# Fitting a minibinder to a KstR2 domain

A tryptophan on one of the target's helices, with a second just a turn away, is the landmark of this binding site. The target is the HTH-type transcriptional repressor KstR2 C-terminal domain-containing protein from Aurantiacibacter atlanticus, and its partner is a helical minibinder of 65 residues. Every structure and outcome here is a computational prediction; none has been measured.

Target sequence: MADIDAALEGKTTPLGRLRALVHAHIHLVNGDRRHIHRVWTVEWLKLSESARARLEMRSAEYRDIIQDTMRLLFDNEYIFAEPDLSGHLLMPALNWTRTWIHSPPDKCDRELVDSICAAFLNLPVDEFRKRLNSVEGCASDVTP

Starting binder: SLIKKLFLKSAIMQVAKMIEEAMAAGDPEKARKLKKEGLDYLERYAKKNGIDADEQIEALREEFS

This is the structural model for those sequences.
């Protein structure tokens, strides 16, 4: 979870935060950090009460990050579904990538991340990239 | 694209799950709102991307009437 904080550092735009969130989550589920994910899912019962409490606190912080990102997207009209619905649509789809990503994400991480962001926003990939480059390139949120 | 088809499939399953959970919690107004918003999202998504999911979306509409 410290990786999500680092990934979001300096990301102030809705699209930039979405991309950072998607990228970090795909690496958590499919990448070098999968042993941390195993602790959260398989070895939970072996942990002390204080360790479980710490992991639950980090889980809550992660859920807050998701909701804040969905709120930014909604308020800036990138999505039309309410943030609660949107977050519940995005996160299971990201977890589901474990079932169909067959190689480490380094091979296609940029293309895959952009494609998932575009799918979530219901945009062509090129349009997502255009809008993302526009807001990250000029430090303004002037998007259509 | 294949990713958009996979996302839509996941979204249909998730909307159904959320509605079912709202009904189980005794909150039929939340279930109605989720059904309305969820179906609207799914239909727009399928139409914009030319994905044939009419049977799955209609099944969702009928299941929680």
């Amino acid at each position: 979870m410290a990786d999500i904080d680092a990934a979001l550092e300096g990301k102030t735009t809705p699209l930039g935060r979405l991309r950072a969130l998607v990228h970090a989550h795909i690496h958590l589920v499919n990448g070098d950090r999968r042993h941390i994910h195993r602790v959260w899912t398989v070895e939970w019962l072996k942990l002390s009460e204080s360790a479980r409490a710490r992991l639950e606190m980090r889980s809550a912080e992660y859920r807050d990050i998701i909701q804040d990102t969905m709120r930014l997207l909604f308020d800036n009209e990138y999505i039309f579904a309410e943030p609660d619905l949107s977050g519940h649509l995005l996160m299971p789809a990201l977890n589901w990538t474990r079932t169909w990503i067959h190689s480490p994400p380094d091979k296609c991480d940029r293309e895959l991340v952009d494609s998932i962001c575009a799918a979530f926003l219901n945009l062509p990939v090129d349009e997502f990239r255009k809008r993302l480059n526009s807001v990250e390139g000029c430090a303004s949120d002037v998007t259509p | 694209s294949l990713i958009k088809k996979l996302f839509l499939k996941s979204a249909i399953m998730q909307v159904a799950k959320m509605i079912e959970e709202a009904m189980a919690a005794g909150d039929p107004e939340k279930a109605r709102k989720l059904k309305k918003e969820g179906l609207d999202y799914l239909e727009r998504y399928a139409k914009k991307n030319g994905i044939d999911a009419d049977e799955q979306i209609e099944a969702l509409r009928e299941e929680f009437s």

Binder helix 1 lies across a largely nonpolar surface that includes target Trp96, Trp100 and Phe120, while helix 2 reaches the target loop around Asn122. All replacements are in the binder, and every residue numbered above 65 belongs to the target. Each design builds on the best design so far.

## The Asn122 loop and its nonpolar neighbours

Problem: Binder Lys4 touches target Ala119 and hydrogen-bonds to the Leu123 backbone. Binder Tyr45 bonds to the Ala119 backbone and touches Asn122. Assuming a design with Lys4Phe and Tyr45Gln were built, would it beat the starting binder?

Solution: Probably not; it is predicted to fall short. The variant cannot be placed reliably on the target, though disrupting those backbone hydrogen bonds is a plausible cause.

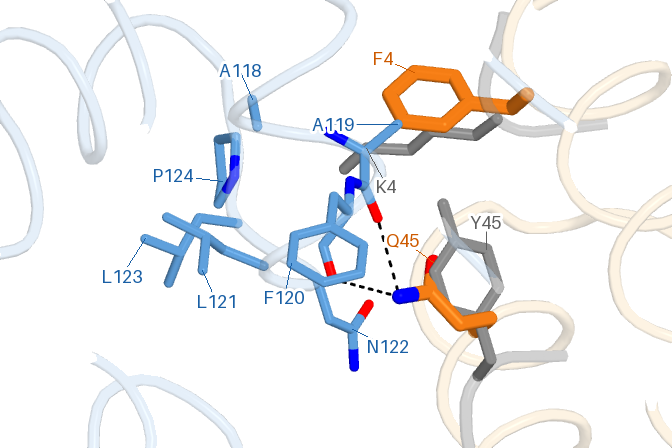
Tyr45Gln and Lys4Phe near target Ala119, Asn122 and Leu123, with old side chains gray, new ones orange and target residues blue. The close-ups each come from a single predicted structure, whose polar contacts are dashed; the text counts only contacts that most of the models share.

Problem: Binder Ile3 rests against target Trp100, Ser115 and Ile116, and Tyr45 bonds to the Ala119 backbone. Do Ile3Thr and Tyr45Phe lose or gain affinity?

Solution: They lose predicted affinity, so the starting binder stays. The bound arrangement is uncertain. Threonine offers less nonpolar surface and phenylalanine lacks tyrosine's hydroxyl, so either could be responsible.

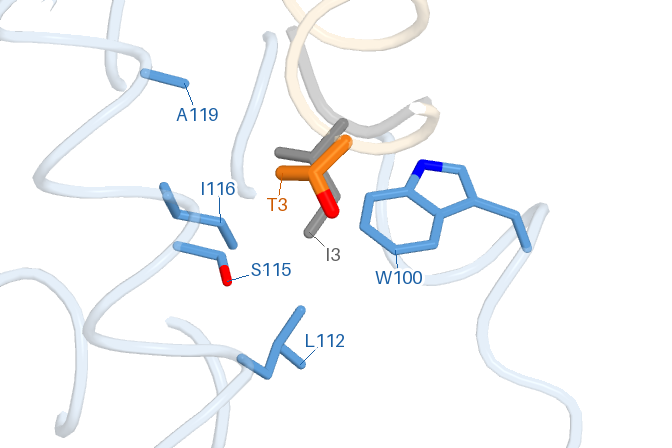
Ile3Thr beside target Trp100, Ser115 and Ile116.

Problem: Binder Leu2 has no steady target contact, while Phe7 meets target Leu89, Ala93 and Phe120. With Leu2Phe and Phe7Tyr, would the complex be more or less stable?

Solution: More stable, by prediction, and both replacements carry forward. Tyr7 keeps Ala93 and Phe120 but leaves Leu89, and Phe2 finds no lasting partner here. These contacts do not explain the gain.

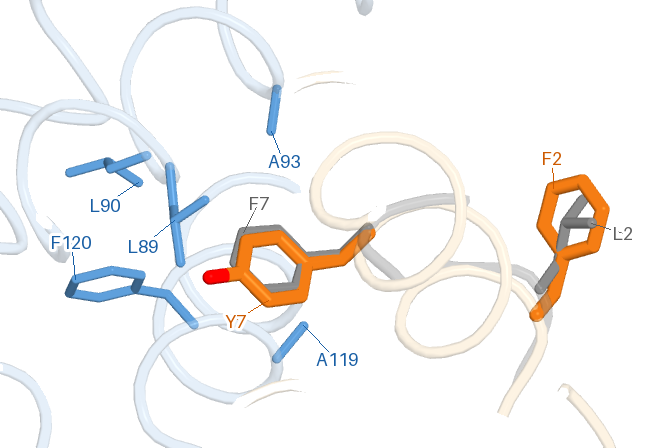
Phe7Tyr and Leu2Phe, with target Leu89, Ala93 and Phe120.

Problem: Binder Lys4 bonds to the target's Leu123 backbone, and Gly38 on helix 2 makes no regular contact. Up, down or flat: binding after Lys4Glu and Gly38Glu?

Solution: Far down in the prediction, and the pair is dropped. No dependable structure emerges. Glutamate cannot donate lysine's hydrogen bond, and added negative charge may also be unwelcome near the target's Glu82 and Asp84.

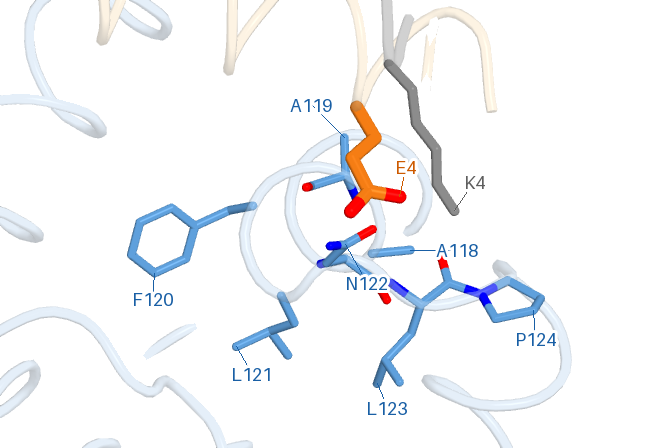
Lys4Glu laid onto the earlier design's pose, near target Ala119 and Leu123.

Problem: Binder Lys4 meets target Ala119 and Leu123, while Glu37 has no consistent partner. How should Lys4His with Glu37Ala rank against the best design so far?

Solution: About level in predicted binding, so neither is kept. His4 preserves the Ala119 contact and the backbone bond, suggesting that another donor can stand in for lysine. Ala37 grazes target Leu85, and extra packing by binder Ile3 and Tyr7 brings no net benefit.

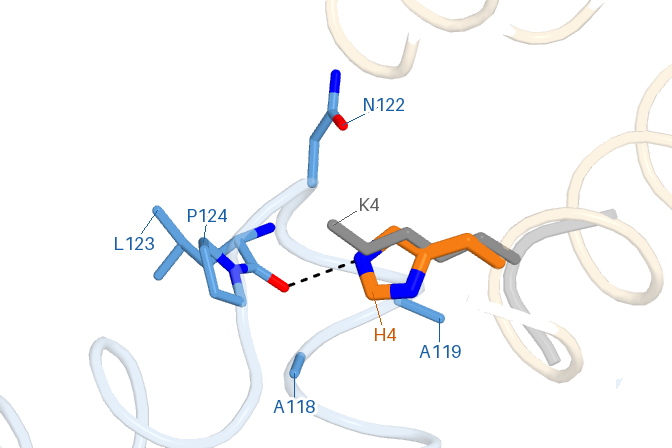
Lys4His beside target Ala119 and Leu123.

## The tryptophan pair and the His88 helix

Problem: Binder Leu6 leans on target Trp100, and Lys33 has no steady contact. Do Leu6Gln and Lys33Tyr leave binding intact?

Solution: Yes, and they are predicted to improve it, so both are kept. Gln6 stays against Trp100 and adds a hydrogen bond to Trp96, while Tyr33 brushes target Glu82. Binder Met13 now reaches Trp96, and Gln14 bonds to the His88 backbone. Glutamine may suit this spot because its stem can lie on one ring while its amide engages the other, though its effect is not isolated.

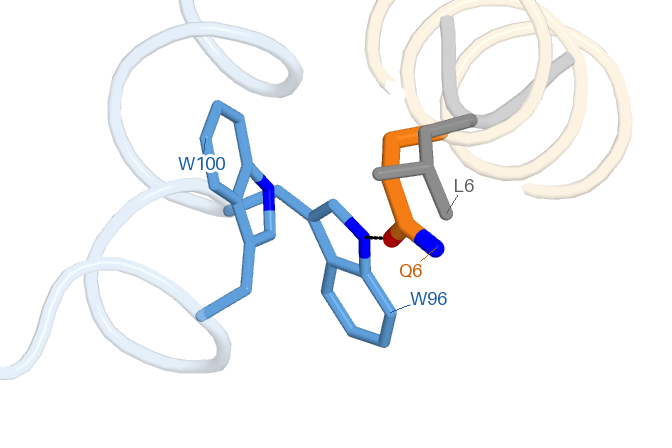
Leu6Gln with target Trp96 and Trp100.

Problem: Binder Ile3 sits among target Trp100, Ser115 and Ile116, and Ala11 just reaches Leu89. Would a design with Ile3Pro and Ala11Ile beat the best design so far?

Solution: Probably not; it is expected to fall far short. Pro3 retains only Ser115, while Ile11 presses against Leu89. Losing the nonpolar contacts at position 3 may be costly, and position 11 may have little room for bulk.

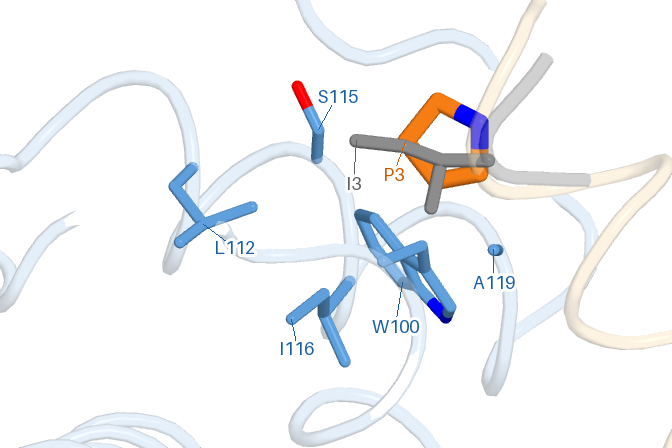
Ile3Pro near target Trp100, Ser115 and Ile116.

Problem: Binder Ile3 still occupies the Trp100 patch, with Ala11 skimming target Leu89. Is affinity lost or gained with Ile3Asn and Ala11Glu?

Solution: Much of the predicted affinity is lost, and neither is kept. The binder's placement is unclear, but both replacements put polar groups toward nonpolar surface, which probably cannot repay the cost of shedding their water.

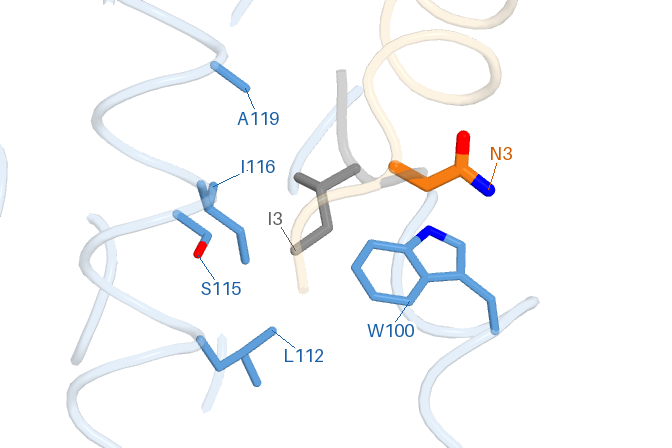
Ile3Asn superimposed on the earlier design's pose, near target Trp100 and Ile116.

Problem: Binder Met18 touches target Leu85 and His88, while Glu63 on helix 3 has no lasting contact. Would Met18Gln and Glu63Arg make the complex more or less stable?

Solution: More stable, as computed, and both carry forward. Gln18 keeps only His88, Arg63 finds no steady partner, and binder Gln14 loses its backbone bond and its Leu89 contact. The contacts leave this improvement unexplained.

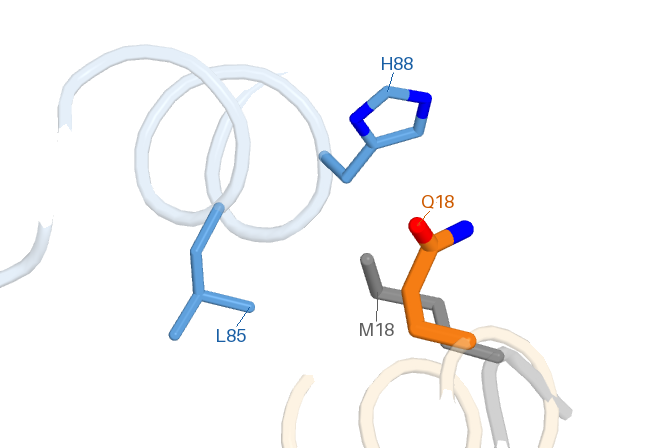
Met18Gln beside target Leu85 and His88.

Problem: Binder Phe2 now rests on target Trp100, and Gln18 on His88. Up, down or flat: binding after Phe2Tyr and Gln18Ala?

Solution: Sharply down, by prediction, so the pair is discarded. Tyr2 still meets Trp100, but Ala18 loses touch with the target. That points tentatively to the shortened side chain at position 18.

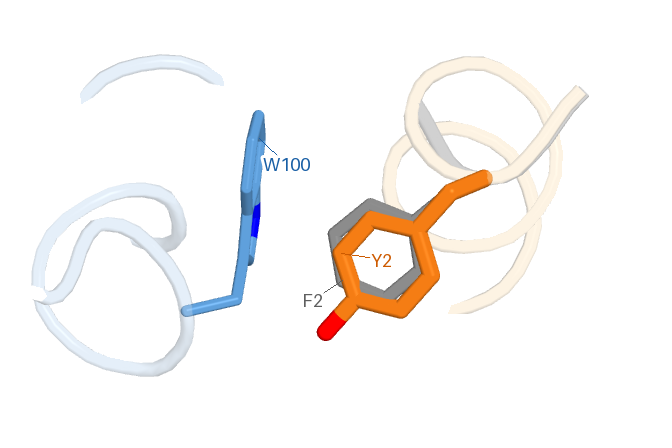
Phe2Tyr next to target Trp100.

Problem: Binder Phe2 touches target Trp100. Ser10 meets Ala93 and Trp96 and bonds to the Ala93 backbone, and Lys48 bonds to the Asn122 backbone. How should Phe2Met, Ser10Thr and Lys48His together rank against the best design so far?

Solution: Far below it in predicted binding. Met2 leaves Trp100, Thr10 touches Pro92 and Ala93 but not Trp96, and His48 stays near Asn122. Neither backbone bond survives, and binder Met13 also loses Trp96. Poorer coverage of the tryptophans and a looser hold on the loop may both contribute.

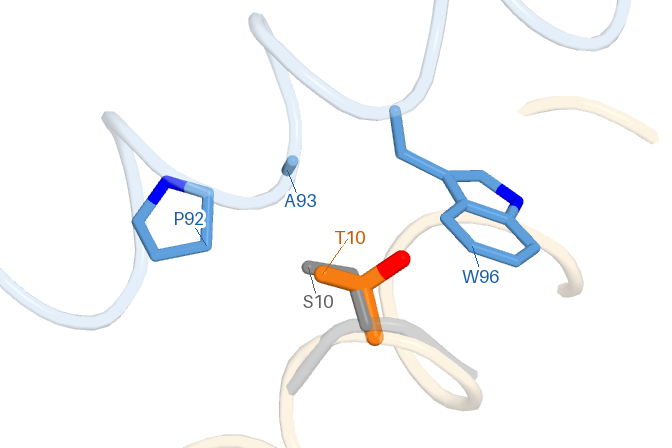
Ser10Thr with target Pro92, Ala93 and Trp96.

## The face of binder helix 1

Problem: Binder Lys4 bonds to the target backbone at Leu123, Ser10 does so at Ala93, and both Ser10 and Met13 touch Trp96. Do Lys4Arg, Ser10Val and Met13Pro leave binding intact?

Solution: Yes, and predicted binding improves, so all three are kept. Arg4 preserves lysine's contacts, and Val10 fits against Pro92, Ala93 and Trp96. Pro13 makes no steady contact, and binder Ile3 slips off Ser115. Valine, which holds Trp96 where threonine does not, may repay the lost serine bond with nonpolar packing. Proline usually strains a helix and need not be helping.

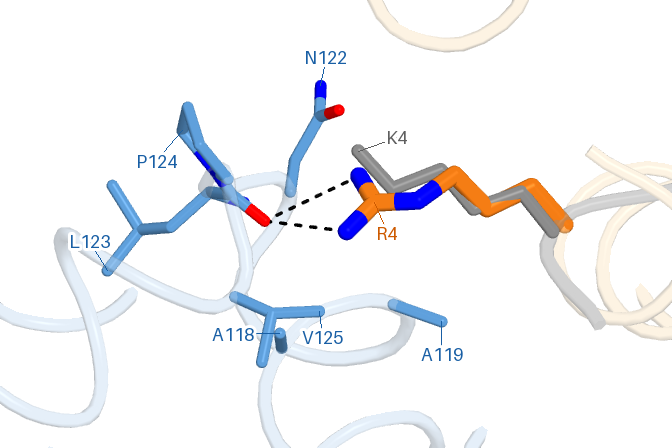
Lys4Arg near target Ala119, Leu123 and Pro124.

Problem: Binder Ile3 contacts target Trp100 and Ile116, and Gly38 now lies just within reach of Leu85. If built, would Ile3Asp with Gly38Ile beat the best design so far?

Solution: Probably not; the prediction puts it far behind. Without a trustworthy structure the cause is uncertain, but aspartate brings charge to a nonpolar patch, and isoleucine may crowd Leu85.

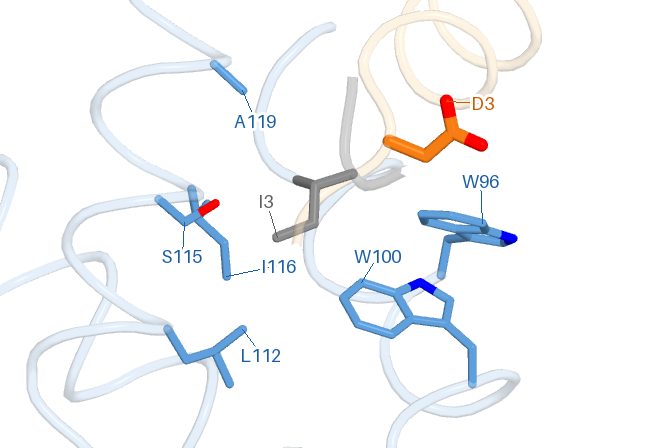
Ile3Asp with target Trp96, Trp100 and Ile116.

Problem: Binder Tyr7 meets target Ala93 and Phe120, Gln14 meets His88 and Pro92, and Gln18 meets His88. Do Tyr7Phe, Gln14Leu and Gln18Ser lose or gain affinity?

Solution: They lose a great deal of modelled affinity, and none is kept. Phe7 has the same partners, Leu14 lies against Leu89 and Pro92, and Ser18 only grazes Leu85. Positions 14 and 18 both abandon His88, a plausible cause, although the missing tyrosine hydroxyl could matter too.

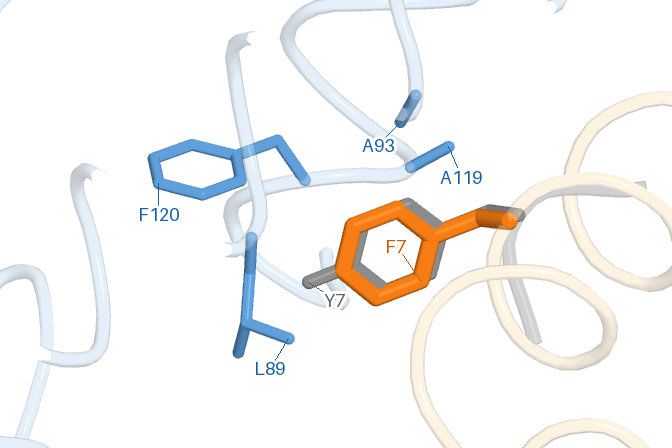
Tyr7Phe beside target Ala93 and Phe120.

## Around the rim of the site

Problem: Binder Ala11 lightly touches target Leu89, while Lys48 lies along Asn122 and bonds to its backbone. Would the complex be more or less stable with Ala11Val and Lys48Thr?

Solution: Much less stable, by prediction, so both are dropped. No clear binding mode results. Threonine is probably too short to reach the loop, and valine may overfill position 11.

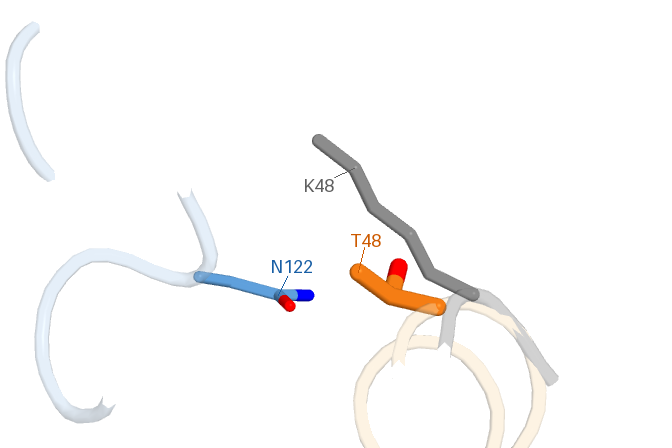
Lys48Thr laid onto the earlier design's pose, with target Asn122.

Problem: Binder Arg4 touches target Ala119 and bonds to the Leu123 backbone, while Arg44 has no regular partner. Up, down or flat: binding after Arg4Leu and Arg44Gln?

Solution: Down, as computed, and neither stays. Leu4 keeps Ala119 but cannot form the hydrogen bond, and Gln44 remains unengaged. The missing bond is the likeliest cause, even though binder Ile3 regains Ser115 and Gln14 regains its bond to His88.

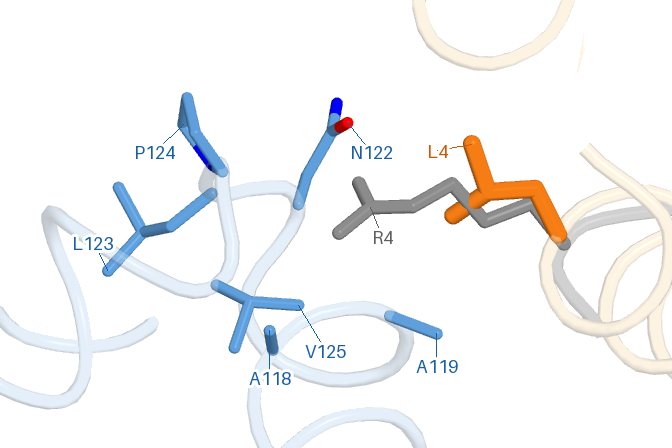
Arg4Leu near target Ala119 and Leu123.

Problem: Binder Ile3 nestles against target Trp100 and Ile116, and Arg4 engages Ala119 and Leu123. Where should Ile3His with Arg4Leu rank against the best design so far?

Solution: Below it in predicted binding. His3 touches Trp100 and Ser115 but misses Ile116, and Leu4 again lacks the backbone bond, while Gln14 again bonds to His88. Arg4Leu also appears in the previous loss, so histidine's own cost is unclear.

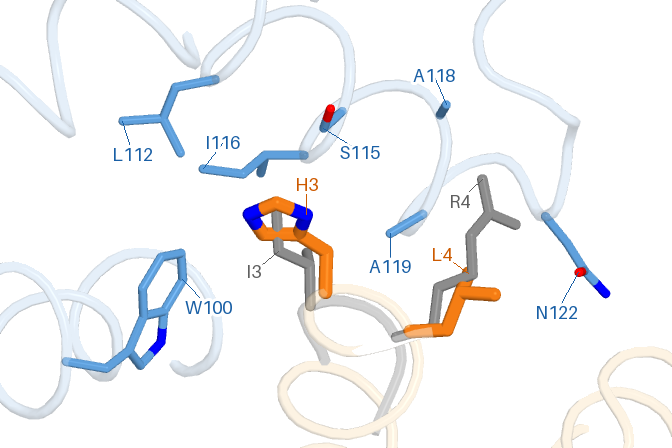
Ile3His and Arg4Leu with target Trp100, Ser115, Ile116 and Ala119.

Problem: Binder Gln6 bonds to target Trp96 and touches Trp100, while Tyr33 now rests on Glu82 and bonds to its backbone. Do Gln6Leu and Tyr33Lys leave binding intact?

Solution: No, they are predicted to impair it severely, and both are rejected. The variant has no reliable bound structure. It reverses an earlier favorable pair, which supports the idea that one or both hydrogen bonds matter.

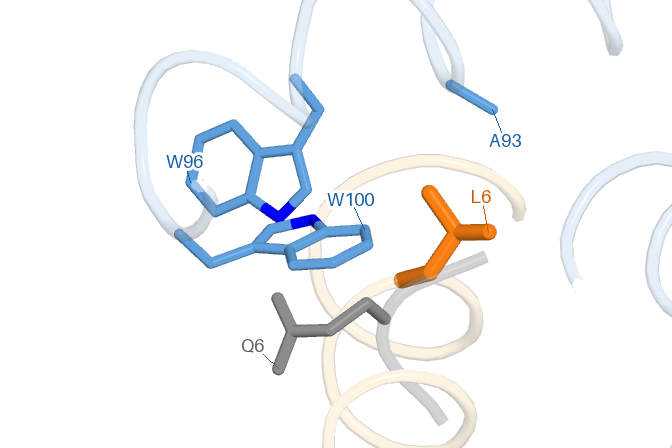
Gln6Leu superimposed on the earlier design's pose, with target Trp96 and Trp100.

## The whole interface

The best design overall carries Leu2Phe, Lys4Arg, Leu6Gln, Phe7Tyr, Ser10Val, Met13Pro, Met18Gln, Lys33Tyr and Glu63Arg. Its predicted binding is far better than the starting binder's, and its interface is modelled with confidence.

Final binder: SFIRKQYLKVAIPQVAKQIEEAMAAGDPEKARYLKKEGLDYLERYAKKNGIDADEQIEALRERFS

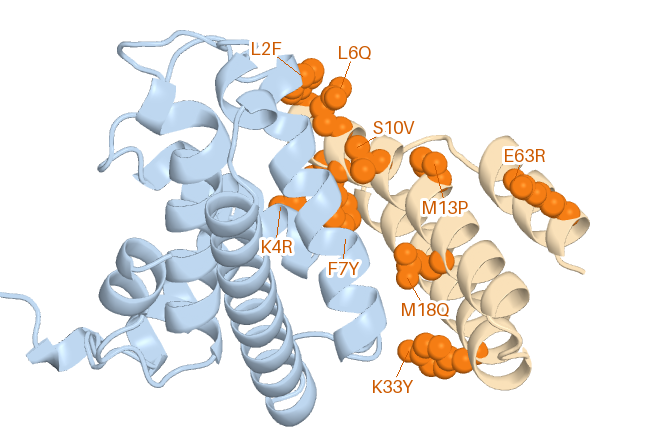
The final complex, with the target pale blue, the binder pale orange and side chains that differ from the start as orange spheres.

Because replacements come in groups, preferences at single positions are inferences. On binder helix 1, the predictions favor covering the target's tryptophans: aromatic Phe2 and nonpolar Ile3 against Trp100, Val10 against Trp96, and Gln6 spanning both rings. They also favor Tyr7 over target Ala93 and Phe120, and glutamines at 14 and 18 that reach His88.

Around this core, they favor side chains that hydrogen-bond to the target's backbone: a donor such as arginine, lysine or histidine at position 4 for Leu123, Tyr33 for Glu82, Tyr45 for Ala119 and Lys48 for Asn122. Binder Lys30 also forms a salt bridge with target Asp84, though no design tests it.

The predictions disfavor designs with small polar residues, acidic residues or proline at position 3, larger side chains at 11 or 38, short ones at 18, or the loss of a backbone hydrogen bond at 4, 45 or 48.